# Side-chain requirements of a minibinder against a putative flagellar outer layer protein

The target was the putative flagellar filament outer layer-like protein of *Brachyspira hyodysenteriae*: MFAQDAAQTGEQTTQNQGENGNNFVTEAITNYLIDDFEFANTWQASMPRDYGVVSIIRREGGPADVVAEGAENNKYILGAKVEYFRTGYPWFSVTPPRPVKIPGYTKELSVWVAGRNHNNRMSFYVYDVNGKPQAVGNEALNFMGWKNITVQIPANIRQEEFRGQVEQGISFMGIHVKVDPRDSYGKYYIYFDQLMAKTDMYLETYREEDDPLDTW

The starting design was a minibinder of 86 residues: SDLGASPETLDEFIRFIRYAIRQFFGPGADIAKKTKKELKEFVDFFEKQFPKGENLRKAIKGKSDEEILAYFKKLLKKVLREEAAQ

Predicted complex (target, then binder):
């Protein structure tokens, strides 16, 4: 059946992982910048009013990993400050002024977070292809200083819908923080920089290329 | 005064317009294909998000809505030209 594979046996053992005797198809993986927080003052914050007040500031700063790469234009970060009124199970969120459509098929979301070693947990929120809100990740915030938090988009979040005329892919909705009751007092600070998506652009490419030919 | 504010103020204004277009329309938007309703909604969005910074507000101080919209169209064409060159 595959005499062509026999002709490439020696060379294929070093580079072929089961394709038709050619090189691996390169994935169309692209890093997409959702927000670099240079205009963080456009973001909004919310929390249950009975539990406290949350406010946002745009301030100078950021992790060395983002700034040191000759990024003189990457000067600002988003800061959030929470002042609690009572203990309990509050949450707070920071959201862009509009949901941000992510082109292609999203594999990962990441953000640099400056933590303050509380037992809080964060999720990314997205709208799936049908506009349904979905939480992604449940990441611990019990660290001090800057850390890159990266999550994979679970397969059960729908990014493709071939019935009807819907725009494919997901939209970034916001960052949600669940506050641990043992830490829901006083003041809490957290900072964000460089919100990114890792995307596969095959969806954008195949829309025209996979249209069947009516030559039969 | 004119909209020829310092180069730093104009550069920040252009960067903010690019940010606002991306937030409102998404990446790679074709502004020439947007309807009047969509452009009006964008102008309303932009005005809400326009930095309260003194420099940017000084650049548009005393301009009518039509003059500000004309500056938007001029700057949108510049932004689109620069993106096509990349």
């Amino acid at each position: 059946m595959f005499a062509q594979d026999a002709a490439q046996t020696g060379e294929q053992t070093t580079q072929n992982q089961g394709e038709n005797g050619n090189n691996f198809v390169t994935e169309a993986i692209t890093n997409y910048l959702i927000d670099d927080f240079e205009f963080a003052n456009t973001w909004q914050a919310s929390m249950p009013r009975d539990y406290g007040v949350v406010s946002i500031i745009r301030r100078e700063g950021g992790p060395a990993d983002v700034v040191a790469e000759g990024a003189e234009n990457n000067k600002y970060i988003l800061g959030a400050k929470v002042e609690y009124f009572r203990t309990g199970y509050p949450w707070f969120s920071v959201t862009p002024p509009r949901p941000v459509k992510i082109p292609g098929y999203t594999k990962e979301l990441s953000v640099w977070v400056a933590g303050r070693n509380h037992n809080n947990r964060m999720s990314f929120y997205v709208y799936d292809v049908n506009g349904k809100p979905q939480a992604v990740g449940n990441e611990a915030l019990n660290f001090m200083g800057w850390k890159n938090i990266t999550v994979q988009i679970p397969a059960n979040i729908r990014q493709e819908e071939f019935r009807g005329q819907v725009e494919q892919g997901i939209s970034f909705m916001g960052i949600h923080v669940k506050v641990d009751p043992r830490d829901s007092y006083g003041k809490y600070y957290i900072y964000f920089d460089q919100l990114m998506a890792k995307t596969d652009m095959y969806l954008e490419t195949y829309r025209e290329e996979d249209d069947p030919l009516d030559t039969w | 005064s004119d909209l020829g504010a310092s180069p730093e103020t104009l550069d920040e204004f252009i960067r903010f317009i690019r940010y606002a277009i991306r937030q409102f329309f998404g990446p790679g938007a074709d502004i020439a294909k947007k309807t009047k309703k969509e452009l009006k909604e964008f102008v309303d969005f932009f005005e809400k998000q326009f930095p309260k910074g003194e420099n940017l507000r000084k650049a548009i101080k005393g301009k009518s809505d039509e003059e500000i919209l004309a500056y938007f169209k001029k700057l949108l064409k510049k932004v689109l030209r620069e993106e096509a060159a990349q």

The site on the target comprised strand residues Y32, L33, I34, D35, Q44 and R58, helical residues N41 and T42, and loop residues F39, W43, P96 to K101, and P103. It thus mixed aromatic and proline rings with polar and charged groups.

From the first helix of the starting binder, E12, F16 and Y19 lay against target F39, and F24 against target R98. Hydrogen bonds joined binder Y19 to target D35 and T42, and binder Q23 to target D35. Binder R22 and the loop residue P27 met target Y32, while F45 and Q49 of the second helix rested on target P97.

All structures and outcomes described here were computed predictions, and none was tested by experiment.

## 1. F45L

For the F45L variant, the predicted binding affinity declined. In the binder's second helix, F45 had rested against target P97 and R98, whereas the variant could not be placed reliably on the target. Leucine is hydrophobic but lacks the broad, flat ring that probably suited the proline and arginine surfaces. The change was dropped.

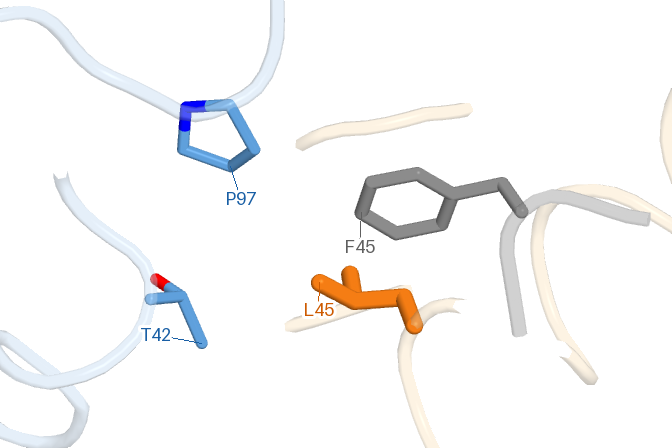
F45L near target T42 and P97, with the old binder laid onto the new pose, the old side chain in gray, the new one in orange and target residues in blue. Here and below, any dashes link polar atoms that lie close in one sampled model; the text follows the consensus of the predictions, so the two can differ.

## 2. R15F and F45K

With R15F and F45K in place, the binder was predicted to underperform the best design so far. Its first-helix residue R15 had only grazed target F39 and N73, while F45 had covered target P97 and R98. No dependable pose emerged. Lysine would have put a positive charge near target R98 as well as removing the ring, although its effect could not be separated from that of R15F. Neither change was kept.

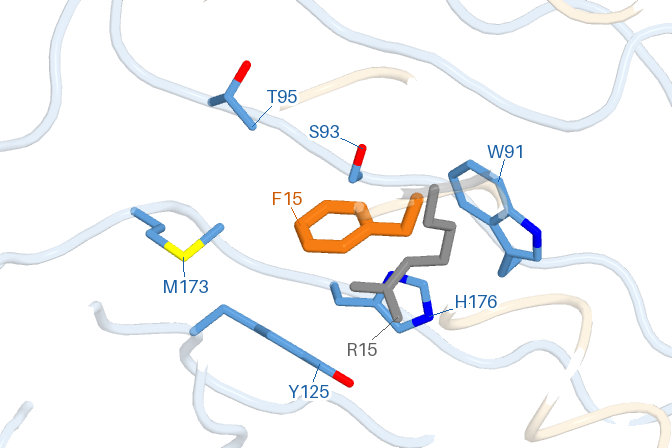
R15F with target W91, S93, T95, Y125, M173 and H176, the old binder superposed on the new pose.

## 3. R22H and F45L

When the binder took on R22H and F45L, its modelled engagement with the target was impaired. R22, in the first helix, had hydrogen-bonded to target Y32 and the backbone of L33, which the shorter histidine might not reach. The new contacts were uncertain, and since F45L had been unfavorable alone, the loss could not be assigned to R22H. Both were discarded.

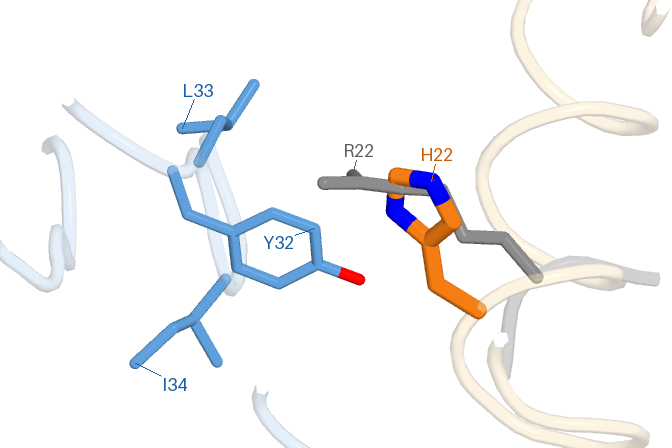
R22H beside target Y32, L33 and I34.

## 4. V43I

For the V43I variant, the computed affinity held roughly steady. This second-helix position had made no lasting contact with the target, which may explain why a slightly larger branched side chain mattered little. The variant's placement was uncertain, and the starting design was retained.

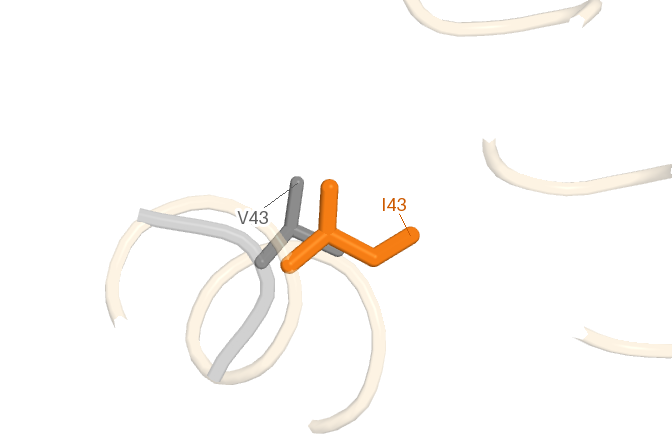
V43I, with no target residue close enough to be drawn.

## 5. A5V and F24Y

With A5V and F24Y in place, the binder approximately matched the best design so far in the predictions. Its loop residue A5 had no regular partner on the target, whereas F24 of the first helix had leaned on target R98. Tyrosine keeps an aromatic face that could lie against arginine, but there was no reliable pose to confirm this. The changes were not carried forward.

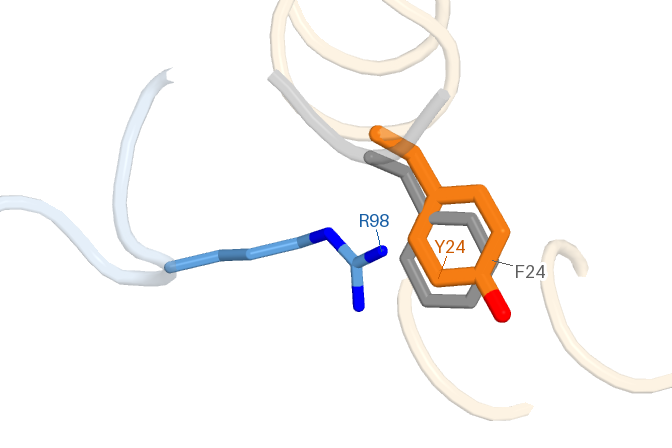
F24Y beside target R98.

## 6. R22V

Once the binder carried R22V, its engagement was predicted to weaken. The arginine had lain against target Y32 and formed hydrogen bonds to it and to the L33 backbone. Valine's short side chain cannot make such bonds, a likely cause of the decline, although the new arrangement was unresolved. R22 was retained.

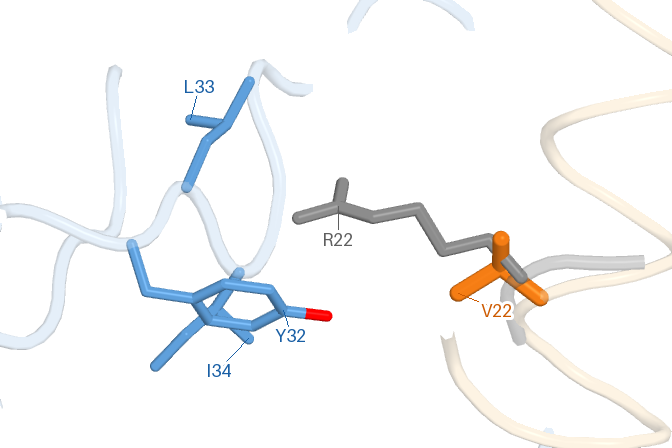
R22V with target Y32, L33 and I34.

## 7. G28N and Q49L

For the variant with G28N and Q49L, the predicted affinity improved. Binder loop position 28 made no steady target contact before or after. In the second helix, L49 sat against target T42 and P97 as the glutamine had, and the overall pose shifted. Leucine plausibly suited the threonine methyl group and proline ring better than a polar amide did, but neither change was tested alone. Both entered the best design so far.

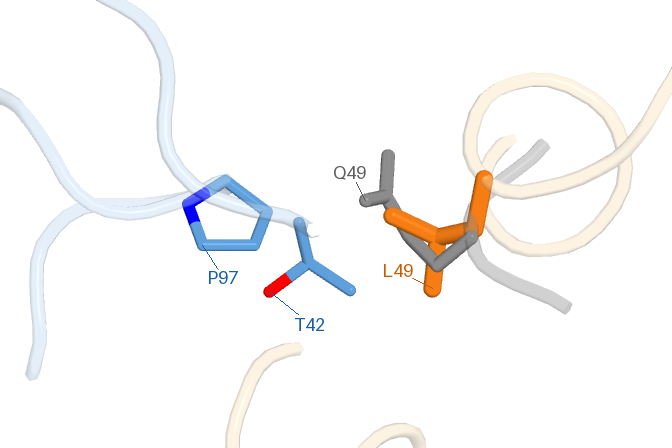
Q49L beside target T42 and P97.

## 8. Y19M and F45W

With Y19M and F45W in place, the binder was predicted to fall far short of the best design so far. Y19, in the first helix, had nestled among target D35, F39 and T42, hydrogen-bonding to the aspartate and threonine. Methionine has neither its ring nor its hydroxyl, and tryptophan may have been too bulky where F45 met target P97 and R98. Without a trustworthy pose, either explanation remained possible. The pair was rejected.

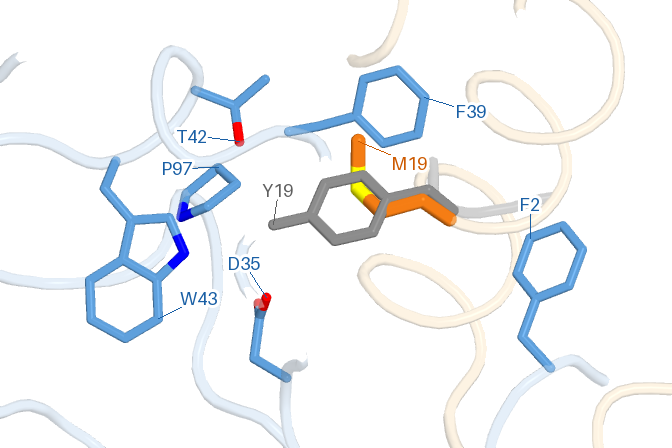
Y19M among target F2, D35, F39, T42, W43 and P97.

## 9. E12I and Y19R

When the binder took on E12I and Y19R, its computed engagement was severely impaired. By this stage E12, in the first helix, had a salt bridge to target R58, which isoleucine could not form. Arginine at binder position 19 might pair with target D35, but would probably not reproduce the tyrosine's fit against F39 and T42. The variant had no well-defined placement, and neither change was kept.

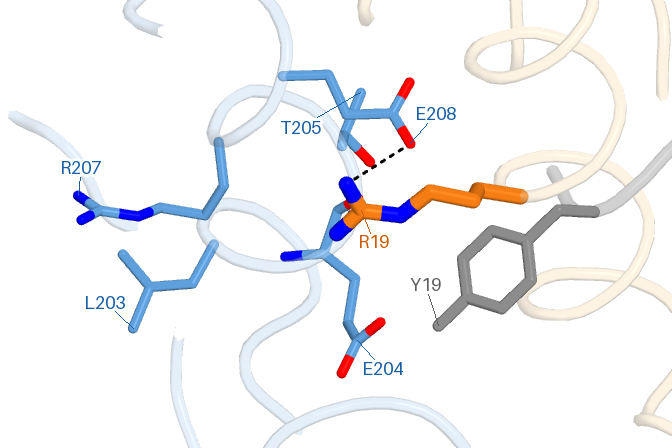
Y19R with target L203, E204, T205, R207 and E208, the old binder laid onto the new pose.

## 10. R15V and P27D

For the variant with R15V and P27D, the expected affinity fell. Binder R15 had lain along target F39, and the loop residue P27 against target Y32. Valine offers less reach, and a charged aspartate is a poorer partner than proline for an aromatic face. Either could have contributed, but the new contacts could not be established. Both changes were dropped.

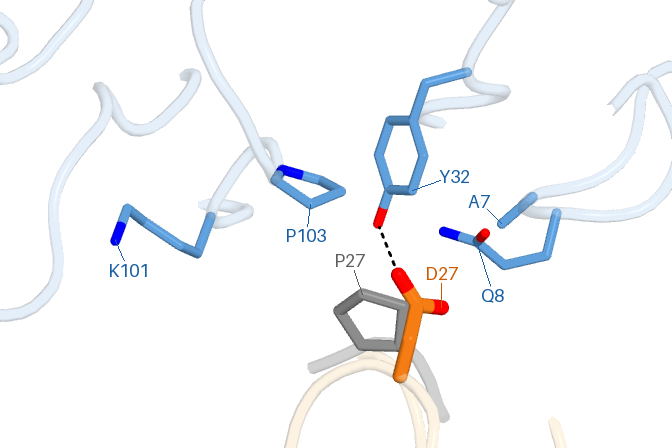
P27D with target A7, Q8, Y32, K101 and P103.

## 11. N55H and K61D

With N55H and K61D in place, the binder was predicted to outperform the best design so far. N55, in the third helix, had made no steady target contact, but H55 lay against target F39 and R58 and hydrogen-bonded to N41 and R58. Binder loop position 61 stayed out of contact.

The pose also shifted. The backbones of binder Q23 and K52 gained hydrogen bonds to target R98 and N41, respectively, and K52 settled against target T42. Histidine, whose ring can both pack and hydrogen-bond, offered a plausible explanation, though the charge reversal at position 61 may also have contributed. Both changes were carried forward.

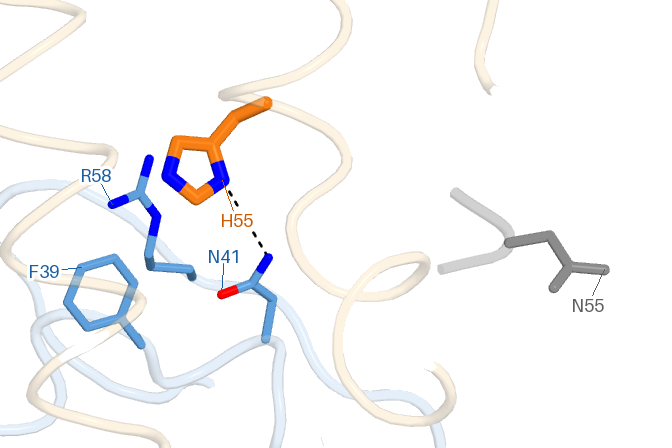
N55H with target F39, N41 and R58, the old binder superposed on the new pose.

## 12. R22V and H55Y

When the binder acquired R22V and H55Y, its modelled engagement deteriorated sharply. Valine removed the side chain that had bonded to target Y32 and the backbone of L33 and I34. Tyrosine, larger than histidine and lacking its ring nitrogens, may have fitted poorly among target F39, N41 and R58. No reliable pose was obtained, and because R22V had been unfavorable in an earlier design, the share due to H55Y was unknown. Neither was adopted.

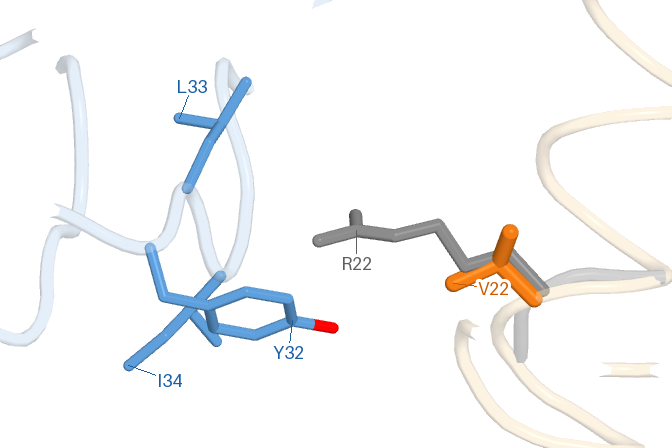
R22V next to target Y32, L33 and I34.

## 13. F24Q

For the F24Q variant, the predicted affinity declined steeply. Binder F24 had rested on target R98, and the glutamine variant could not be positioned with confidence. Since tyrosine had been tolerated here alongside A5V, the result suggested that the arginine favored an aromatic face over a flexible amide. F24 was retained.

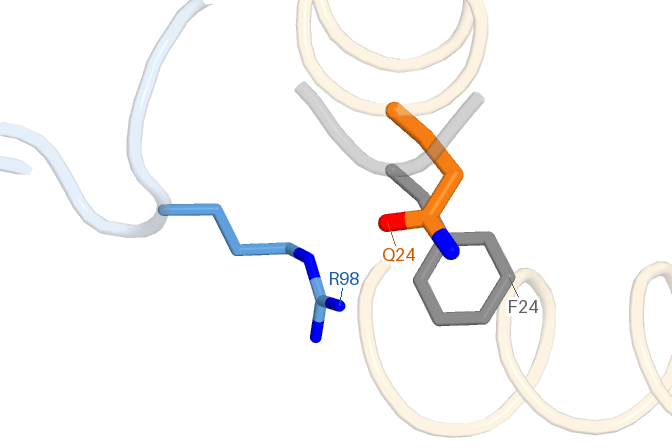
F24Q beside target R98.

## 14. K52D

With K52D in place, the binder fared far worse in the predictions than the best design so far. K52, in the second helix, had touched target T42 and bonded through its backbone to N41, whereas aspartate made no steady contact. The pose shifted, separating binder Y19 from target T42 and breaking the hydrogen bond from binder R22 to target Y32. New contacts of binder L3 and Q23, with target F39 and D35 respectively, apparently did not compensate. The change was rejected.

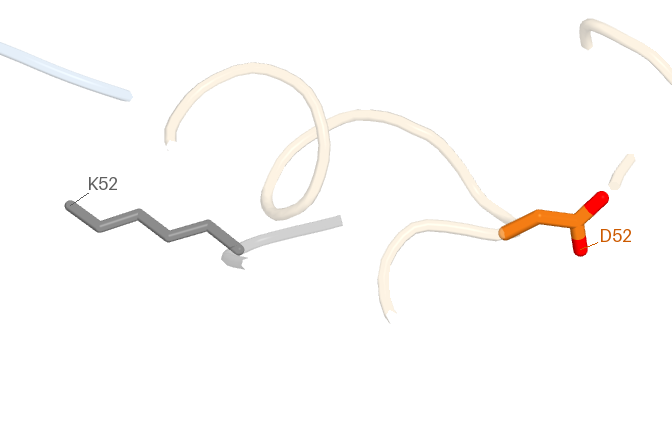
K52D, with the old binder laid onto the new pose and no target residue near enough to be drawn.

## 15. K52N

When the binder took on K52N, its predicted engagement was greatly impaired. Asparagine lost the lysine's contacts with target N41 and T42. Binder Y19 no longer lay against target T42, and the hydrogen bonds from binder R22 and the Q23 backbone to target Y32 and R98 disappeared. In exchange, binder R15 and R22 leaned on target E72 and Y32, and Q23 bonded to target D35.

Because a neutral residue also fared badly, negative charge alone was unlikely to explain the previous trial. Lysine's length or positive charge probably mattered, and K52 stayed.

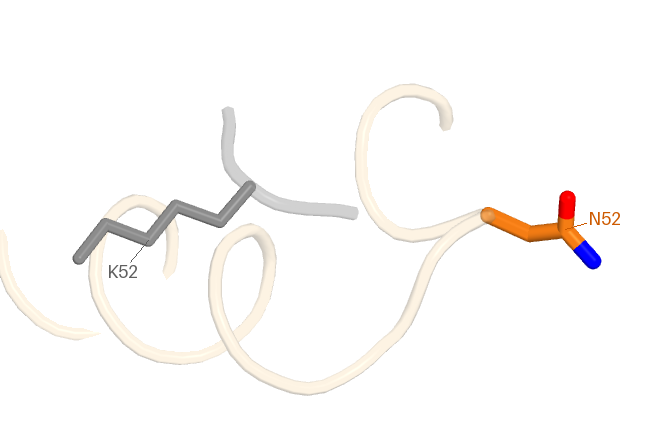
K52N, with the old binder superposed on the new pose and no target residue close enough to be shown.

## 16. G53V

For the G53V variant, the computed affinity improved greatly. The glycine, in the loop after the second helix, had grazed target N41, and valine only brushed N41 and T42. These slight contacts did not explain so large a gain. However, neighboring binder K52 acquired a hydrogen bond to target Q44, so valine may have acted by stiffening the loop and positioning the lysine. The variant became the best design so far.

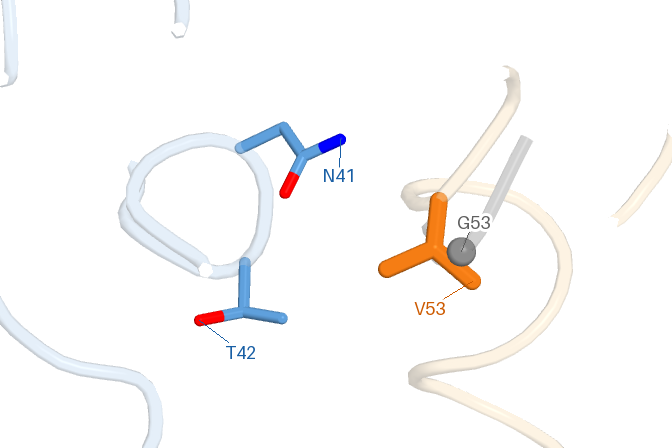
G53V near target N41 and T42.

## 17. R15M and F45I

With R15M and F45I in place, the binder was predicted to underperform the best design so far by a wide margin. Binder R15 had lain on target F39, and F45 on target P97 and R98; the variant yielded no dependable pose. Loss of the ring at position 45 was a likely factor, given the result for leucine, but R15M could also have contributed. Neither change was kept.

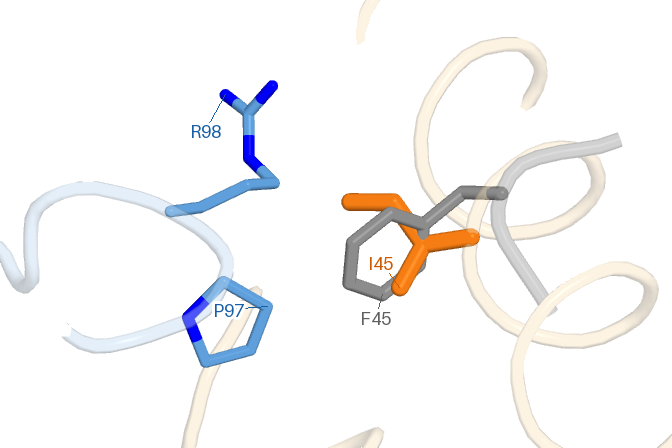
F45I beside target P97 and R98.

## The final design and the preferences of the site

The best design overall came from trial 16 and carried G28N, Q49L, G53V, N55H and K61D. It was predicted to bind far better than the starting design, and its interface was modelled with confidence.

Its sequence was: SDLGASPETLDEFIRFIRYAIRQFFGPNADIAKKTKKELKEFVDFFEKLFPKVEHLRKAIDGKSDEEILAYFKKLLKKVLREEAAQ

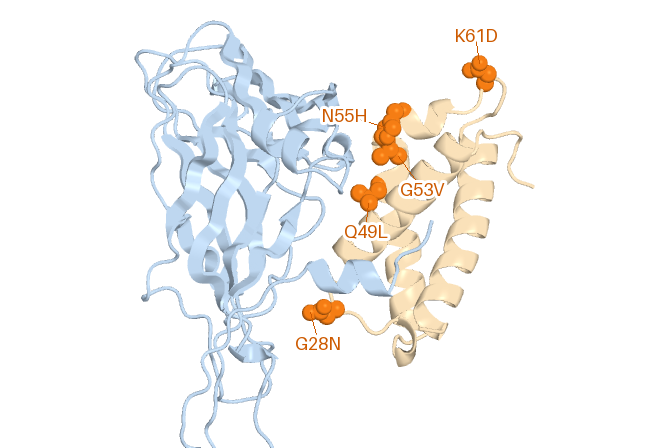
The whole final complex, with the target in pale blue, the binder in pale orange and the side chains that differ from the start as orange spheres.

On the binder's first helix, the predictions favored a long hydrogen-bond donor, R22, for target Y32 and the L33 backbone, and an aromatic ring at position 24 for target R98. Binder Y19 supplied both ring packing and hydrogen bonds, the latter to target D35, T42 and W43. Binder E12, R15 and F16 surrounded target F39, with the acidic E12 also pairing with target R58, while binder P27 met target Y32 and P103. Of these positions, only 22 and 24 were changed alone.

Further along the binder, the predictions favored phenylalanine at 45 against target P97 and R98, lysine at 52 reaching target T42 and Q44, and valine rather than glycine at 53. They also favored a hydrophobic leucine at 49 against target T42 and P97, and histidine at 55 bonding to target N41 and R58, although each arrived with a second change.

The changes to avoid, according to the predictions, were a short nonpolar residue at 22, loss of the ring at 24 or 45, and short polar or acidic residues at 52. Every variant that replaced binder E12, R15, Y19, P27 or H55 also fared worse, though always in combination with another change.